Side chains at the interface of a minibinder and a DUF1013 protein

Let us begin with a tyrosine. It sits on a loop of our target, a DUF1013 domain-containing protein from Alphaproteobacteria, and offers a partner both an aromatic ring and a hydroxyl group.

Here is the target: MSDNKPLMPLATAVWLVDNTALSFSQISQFCQLHELEVQSIADGEDAYKMQGLNPIASGQLTMDEIKRCEQDPSASLQLQNKKSESIQTNIKAKKYLPLSVRQERPKAIAWLIREYGKVLTDTQIAKLTSSTKPTVANIRAGNQSQPITEFRNPMDLGLCSYEDLEALVEKGQRKAEKEKKAKEKEKAAQLSPTTIS

And here is the starting minibinder, 76 residues long: SIRRTKAIIRRTEARIRRTARLIQIIKRELRQSKSKENRKGIREELEQHIRIYNHWIARLAELQAQLRILKRLHGN

Folding the sequences together gives this model.
């Protein structure tokens, strides 16, 4: 019965209350919180007004596990300890992006531009957010009627996994280092001229 | 207290209204979609929000019953 706690138990409980039909008992058992704390979150008390953490995006739960427990109030949520799989592949296979996520997508694009805009191309950002290259380019250029003042982590929205983002960032960093070395080699060749004379 | 319970009821009603608006938007999107894969995803999202809606409706009923009990205890 020794269970690992989910990451950020209070923030996870906030997300589960807001985004699922799970009972307060099921949420309290999973998050290892007192049931009265979960009830206070549901009641909207000021002490618990915080941004929720999506446990599906962090790989701690699957949507199927949540659905199983929603159908059976006596069932207990099982913590997943595996690294999250690529959410990008699942979104591509379904070709549908939920409305709640689509409404927040511009904020996720802006987040990626702010945090990784120097290493990620517009095409890569579009892939990570299931958007289009022109949409990303317009946001990067500031070509929207109102500025984007809120930023949302795309992994919290379930648009991509941390592993997918890290892989693309590492690829971009390696490409930049390779180009830097190529420019240094070219410069060195110019500074050591071969004279025929 | 009666005042606190009324405040919680108001916040729960706001959650219900928000979810109901989302359900209507999703229903419209379902009627307009032609892609078989998109229609499946739209139906799954609709079903999830209906479950959330029903969950908060049941919670509202519990809170309203609690308020009635509190009013009886205060001689109303």
């Amino acid at each position: 019965m020794s269970d690992n706690k989910p990451l950020m138990p209070l923030a996870t409980a906030v997300w589960l209350v807001d985004n699922t039909a799970l009972s307060f008992s099921q949420i309290s058992q999973f998050c290892q919180l007192h049931e009265l704390e979960v009830q206070s979150i549901a009641d909207g008390e000021d002490a618990y007004k915080m941004q929720g953490l999506n446990p599906i995006a962090s790989g701690q739960l699957t949507m199927d596990e949540i659905k199983r427990c929603e159908q059976d109030p006596s069932a207990s949520l099982q913590l997943q300890n595996k690294k999250s799989e690529s959410i990008q592949t699942n979104i591509k296979a379904k070709k549908y992006l939920p409305l709640s996520v689509r409404q927040e997508r511009p904020k996720a694009i802006a987040w990626l531009i702010r945090e990784y805009g120097k290493v990620l191309t517009d095409t890569q950002i579009a892939k990570l957010t299931s958007s289009t290259k022109p949409t990303v380019a317009n946001i990067r250029a500031g070509n929207q009627s109102q500025p984007i003042t809120e930023f949302r982590n795309p992994m919290d929205l379930g648009l991509c996994s941390y592993e997918d983002l890290e892989a693309l960032v590492e690829k971009g960093q390696r490409k930049a280092e390779k180009e830097k070395k190529a420019k240094e080699k070219e410069k060195a060749a110019q500074l050591s001229p071969t004279t025929i004379s | 207290s009666i005042r606190r319970t009324k405040a919680i009821i108001r916040r729960t009603e706001a959650r219900i209204r928000r979810t109901a608006r989302l359900i209507q938007i999703i229903k419209r999107e379902l009627r307009q979609s032609k892609s078989k894969e998109n229609r499946k995803g739209i139906r799954e999202e609709l079903e999830q929000h209906i479950r959330i809606y029903n969950h908060w409706i049941a919670r509202l009923a519990e809170l309203q019953a609690q308020l009635r009990i509190l009013k009886r205890l205060h001689g109303n």

Every structure and every effect on binding here is a computed estimate, presumably a sensible one, and none has been measured.

Two binder helices face the target. At one end of the site are the target's tyrosine, Y96, and its neighbours L99 and R102; at the other are its acidic D43 and E45. Each candidate is built on, and compared with, the best design so far, which we will call the current lead.

We start with R to Y at position 4, in the binder's first helix, where the arginine forms a salt bridge with target E45. The predicted verdict is strongly destabilizing for binding. No reliable bound arrangement emerges, but a likely cause is that a neutral ring cannot replace the charge pairing.

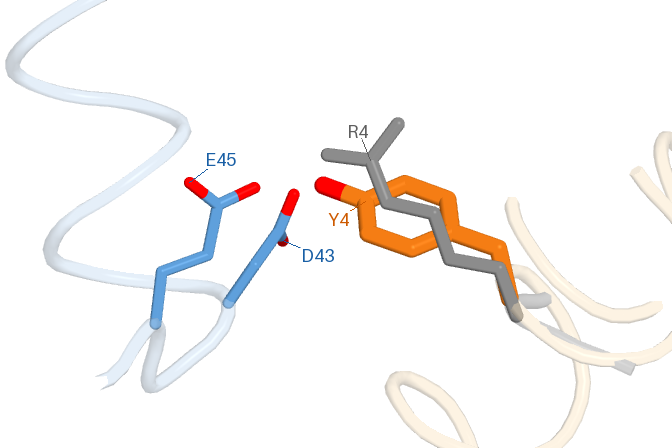
R to Y at position 4, overlaid on the earlier pose, with the old side chain gray, the new one orange, and target D43 and E45 blue. Here and below, any dashes link polar atoms that lie close in one sampled model; a bond that most other predictions lack is treated as absent in the text.

Next is E to M at position 45, in the second helix. The binder's glutamate hydrogen-bonds to target Y96 and the backbone of L99 and S100, and rests against Y96, P98 and L99. The predicted direction for binding is downward. The candidate's placement is uncertain; presumably methionine, though similar in length, cannot stand in for those hydrogen-bonding oxygens.

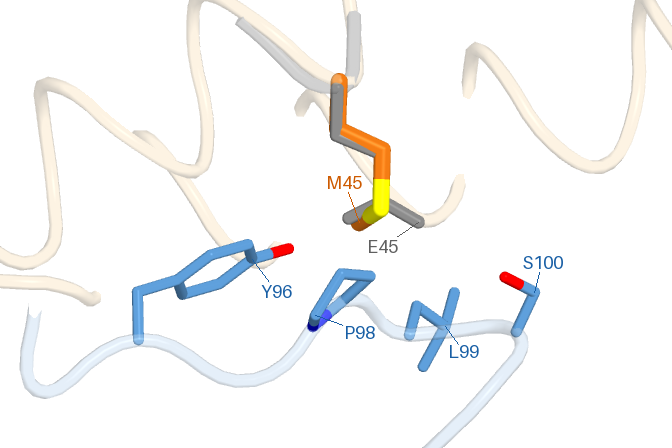
E to M at position 45, overlaid on the earlier pose, with target Y96, P98, L99 and S100.

Now take R to Y at position 15, in the first helix. This arginine pairs with target D18 and hydrogen-bonds to the backbone of A42. If we apply the edit, binding is expected to drop sharply. We get no trustworthy pose, and can only infer that tyrosine fails to serve both an acid and a backbone carbonyl.

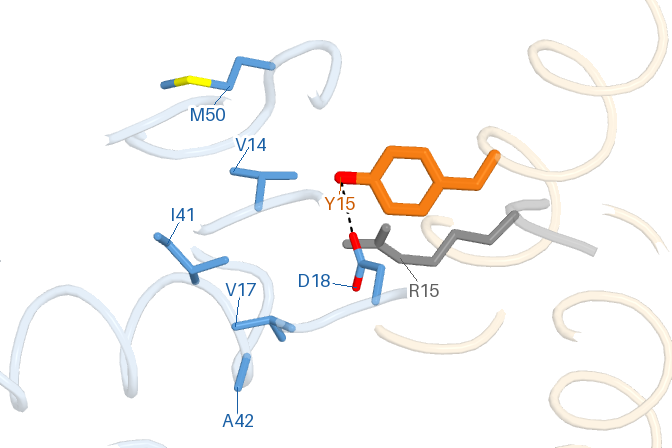
R to Y at position 15, with target V17, D18, I41 and A42.

This candidate combines I to Q at position 8 with R to V at position 59. From separate helices, the isoleucine leans on target D43, while the arginine forms a salt bridge with it and touches target F24. The modelled interaction loses much of its strength against the current lead. The binder has no clear placement. Losing the salt bridge is a plausible cause, though we cannot separate the edits.

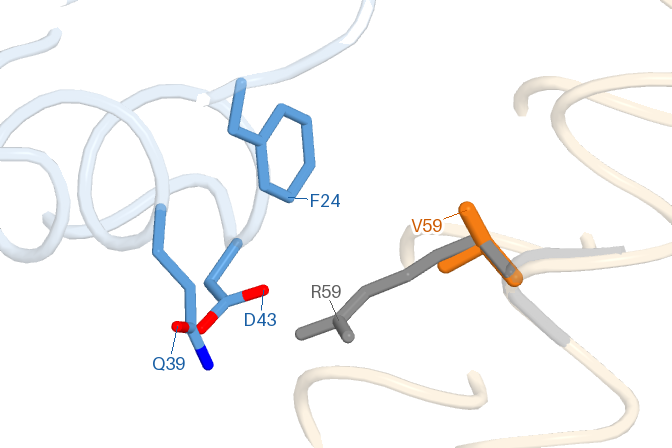
R to V at position 59, overlaid on the earlier pose, with target F24, Q39 and D43.

Consider L to Y at position 22, a first-helix leucine with no consistent target contact. The computed verdict is neutral for binding. The tyrosine does reach target L99, but that contact seems to add little, and the starting design remains the current lead.

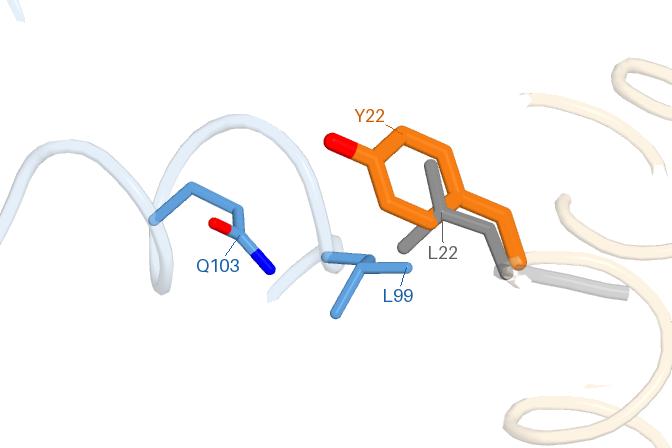
L to Y at position 22, with target L99 and Q103.

From the same unengaged leucine, we try L to N at position 22. Predicted binding moves upward, and this becomes the current lead. The asparagine lies against target L99. So did tyrosine, so that contact alone does not explain the gain; a small polar amide may suit this spot near target Q103.

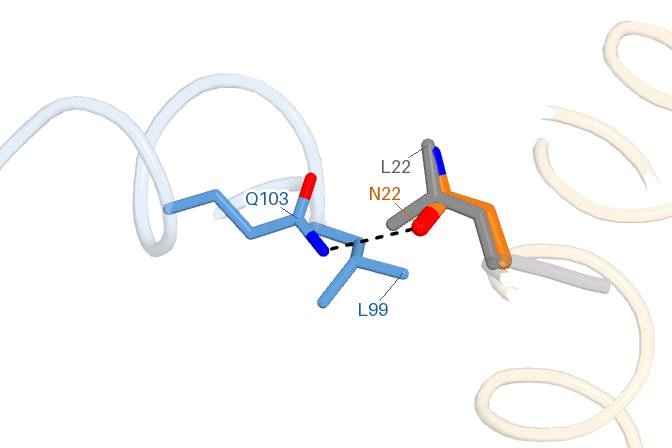
L to N at position 22, with target L99 and Q103.

Then comes N to G at position 22, where the asparagine now meets target L99. With this edit applied, binding is predicted to fall steeply. No dependable pose is found. Glycine has no side chain to offer, and its flexibility may also loosen the helix.

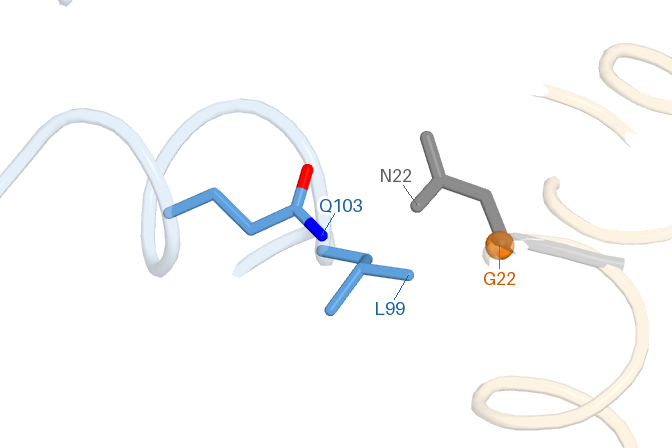
N to G at position 22, overlaid on the earlier pose, with target L99 and Q103.

On the second helix, we have R to Y at position 51, an arginine paired with target E70. The predicted interaction is far weaker than the current lead's. The new contacts are uncertain, but the likely cost is the positive charge facing that glutamate.

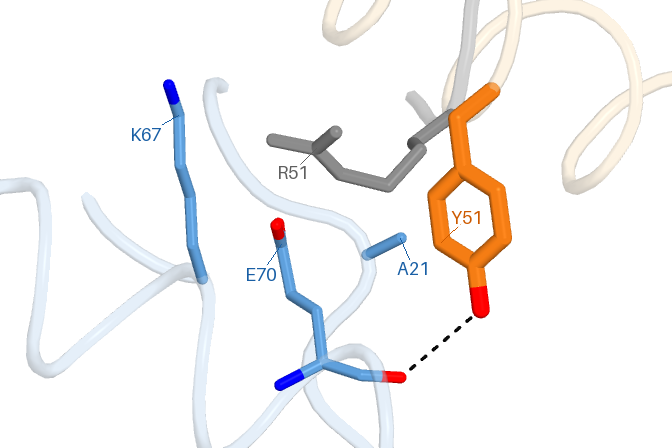
R to Y at position 51, with target A21, K67 and E70.

Here E to K at position 29 joins E to G at position 45. In the current lead, both binder glutamates hydrogen-bond to target Y96. The first also pairs with target R102, and the second contacts target P98 and L99. The verdict, as computed, is heavily destabilizing for binding, with no settled pose. Lysine could repel R102, and glycine gives up the side-chain hydrogen bonds; either or both may be responsible.

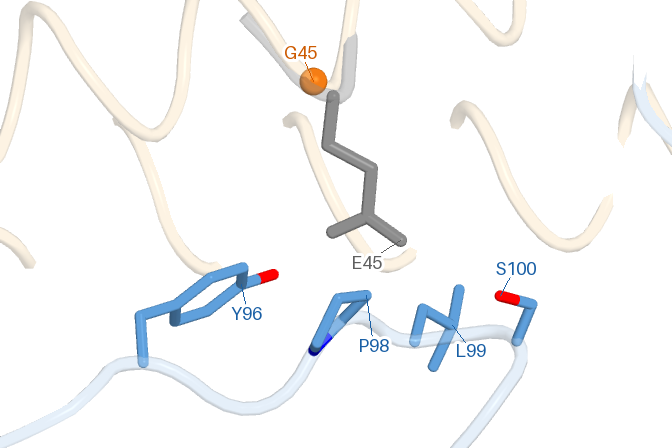
E to G at position 45, overlaid on the earlier pose, with target Y96, P98, L99 and S100.

Now for I to L at position 52, where the second helix rests on target N19 and T20. The direction of predicted binding is downward. Leucine touches the same residues, and binder E47 gains a salt bridge to target K67, but binder W56 leaves target A42 and binder R59 leaves target F24. Moving a side-chain branch may alter how the whole helix sits.

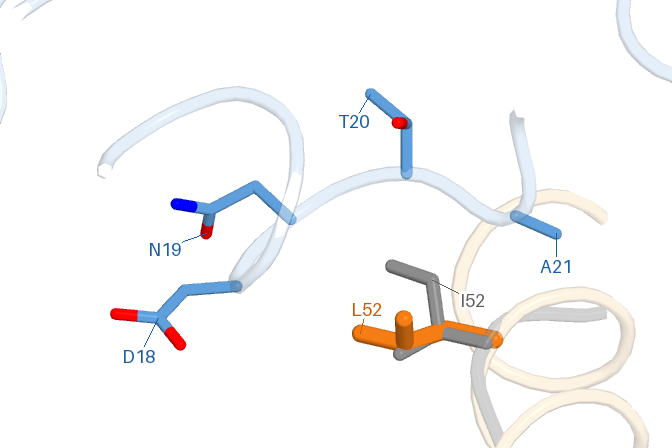
I to L at position 52, with target D18, N19, T20 and A21.

We turn to E to D at position 45, the binder glutamate that contacts target Y96, P98 and L99. If this edit is made, binding is expected to go up, so we carry it forward alongside binder N22. Aspartate keeps the hydrogen bonds to Y96 and the L99 backbone, and still nestles against Y96 and P98, though no longer against L99. Perhaps the shorter acid makes those bonds with less flexibility to give up.

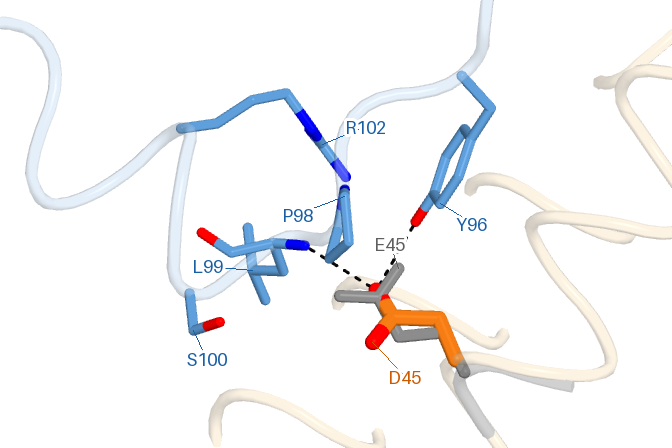
E to D at position 45, with target Y96, P98, L99, S100 and R102.

The next candidate has G to I at position 41 and D to R at position 45, a helical turn apart. The glycine only grazes target Y96, while the aspartate bonds to that tyrosine and the L99 backbone. The modelled interaction loses a great deal of strength. The binder shifts: its R45 pairs with target D156, its I41 brushes target R152, and its N22 and I25 leave target L99. A hydrogen bond that the current lead makes from N22 to target Q103 also disappears. Charge reversal may drive this, though the added bulk could contribute.

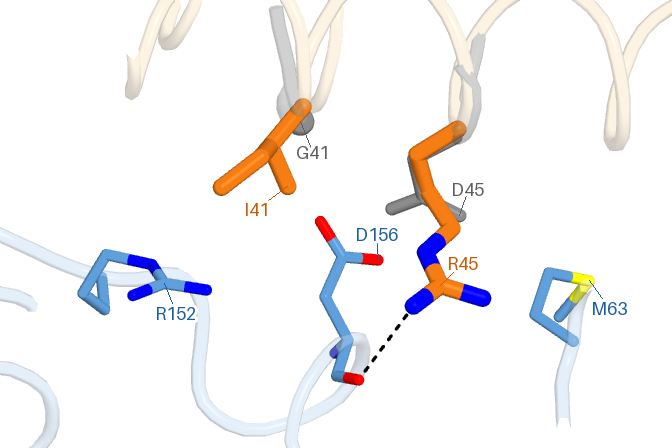
G to I at position 41 and D to R at position 45, with the old binder overlaid on the new pose beside target M63, R152 and D156.

Back on the first helix, we try I to L at position 26, which touches target L99. The predicted verdict is neutral for binding. Leucine makes the same contact, suggesting that either hydrophobic shape fits, and the current lead keeps its isoleucine.

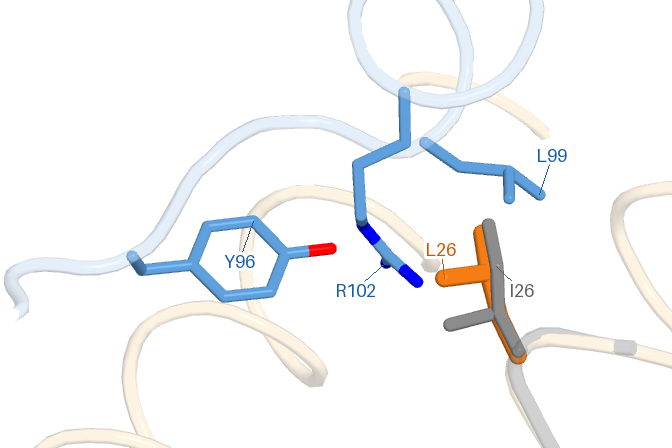
I to L at position 26, with target Y96, L99 and R102.

Now I to M at position 25 accompanies R to Y at position 51. The isoleucine sits against target L99, and the arginine pairs with target E70. Computed binding heads sharply downward, and the pose is unresolved. The tyrosine edit was very costly by itself on an earlier lead, so we learn little about methionine.

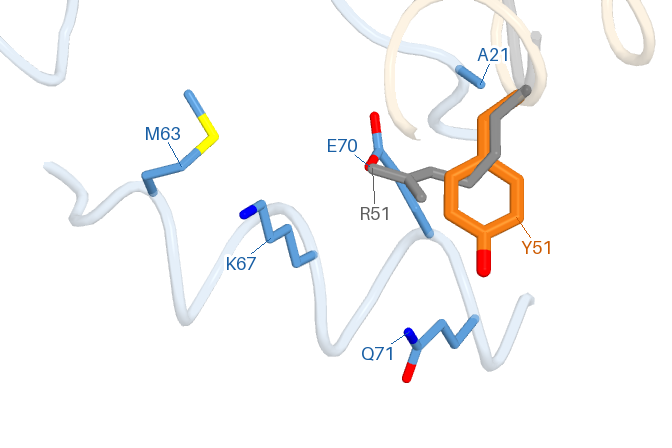
R to Y at position 51, with target A21, M63, K67, E70 and Q71.

Take R to Q at position 11 with E to D at position 29, both in the first helix. The arginine hydrogen-bonds to the backbone of target D43 and lies over G44; the glutamate pairs with target R102. If both edits are applied, binding is predicted to stay about flat, and neither is kept. Glutamine still covers G44, and aspartate still reaches R102. The backbone hydrogen bond looks dispensable, unless the edits offset each other.

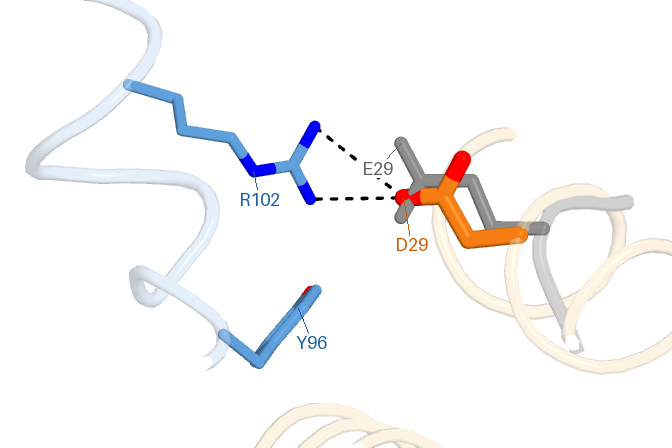
E to D at position 29, with target Y96 and R102.

Another candidate brings I to V at position 8 and R to W at position 15. The isoleucine touches target D43, and the arginine engages target D18 and the A42 backbone. The predicted interaction falls far short of the current lead's. Valine keeps its contact, but tryptophan merely rests against D18. Elsewhere, contacts reshuffle: binder R4 gains a salt bridge to target D43, for example, while binder Q48 loses its hydrogen bond to target E70. Given the earlier tyrosine result, we suspect the loss of binder R15, without clearing valine.

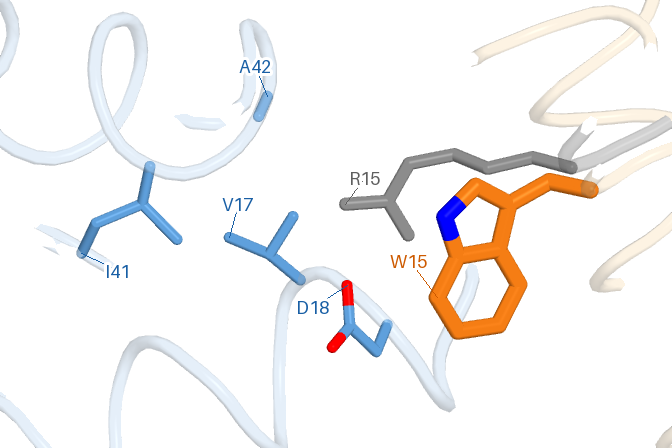
R to W at position 15, with target V17, D18, I41 and A42.

Next we pair R to F at position 11 with I to L at position 26. The arginine contacts target G44 and the D43 backbone, and the isoleucine contacts target L99. The computed verdict is stabilizing for binding, and both edits enter the current lead. Phenylalanine lies across D43 and G44, while leucine stays on L99. Since the leucine edit alone was neutral, phenylalanine probably supplies the gain, by itself or in combination. A glycine leaves the target's backbone accessible, which may suit a flat ring.

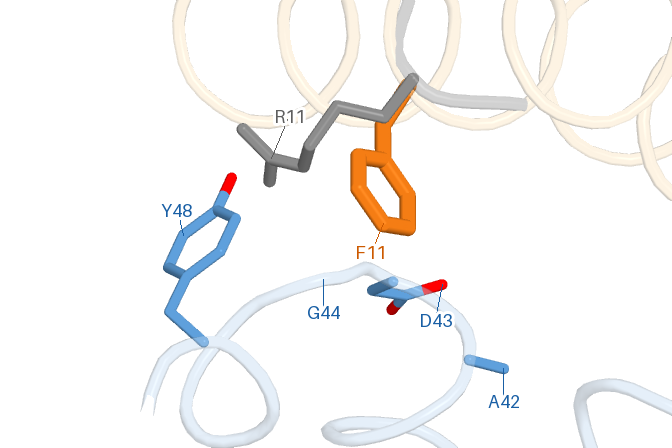
R to F at position 11, with target A42, D43, G44 and Y48.

Consider N to V at position 22, where the asparagine touches target L99 and hydrogen-bonds to target Q103. The predicted direction for binding is steeply downward. Valine still meets L99 but cannot make the hydrogen bond, and its branching close to the backbone is a poor fit for helices. Both may matter.

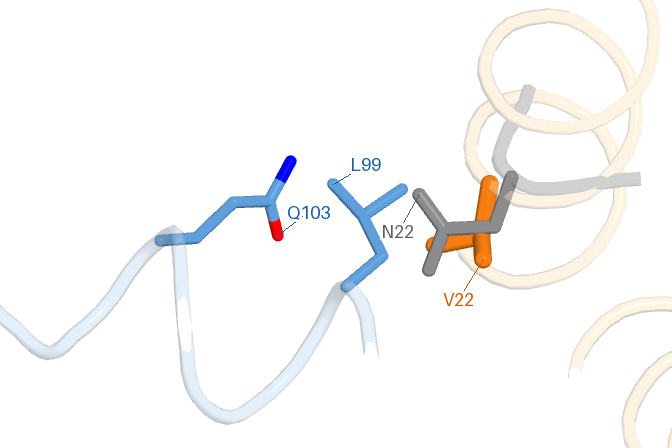
N to V at position 22, with target L99 and Q103.

The best design of the series therefore carries F11, N22, L26 and D45. Its predicted binding is far better than the starting design's, and its interface is modelled with confidence.

Here is its sequence: SIRRTKAIIRFTEARIRRTARNIQILKRELRQSKSKENRKGIREDLEQHIRIYNHWIARLAELQAQLRILKRLHGN

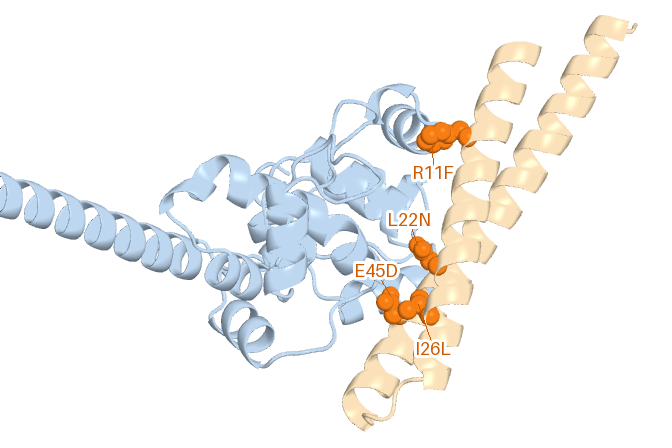
The final complex, with the target pale blue, the binder pale orange, and side chains that differ from the start as orange spheres.

So what does this target want? The predictions favor binder arginines at positions 4, 15 and 51, facing target E45, D18 and E70, and probably at 59, facing target D43. Around the target's Y96 and R102 they favor acids: aspartate at binder position 45, and apparently either aspartate or glutamate at 29. Beside target L99, they favor asparagine at binder position 22, within reach of target Q103, with hydrophobic side chains retained at 25 and 26. Isoleucine is preferred to leucine at binder position 52, and phenylalanine appears to suit position 11.

The predictions disfavor aromatic replacements for the arginines at binder positions 4, 15 and 51, giving up the acid at 45, and glycine or valine at 22.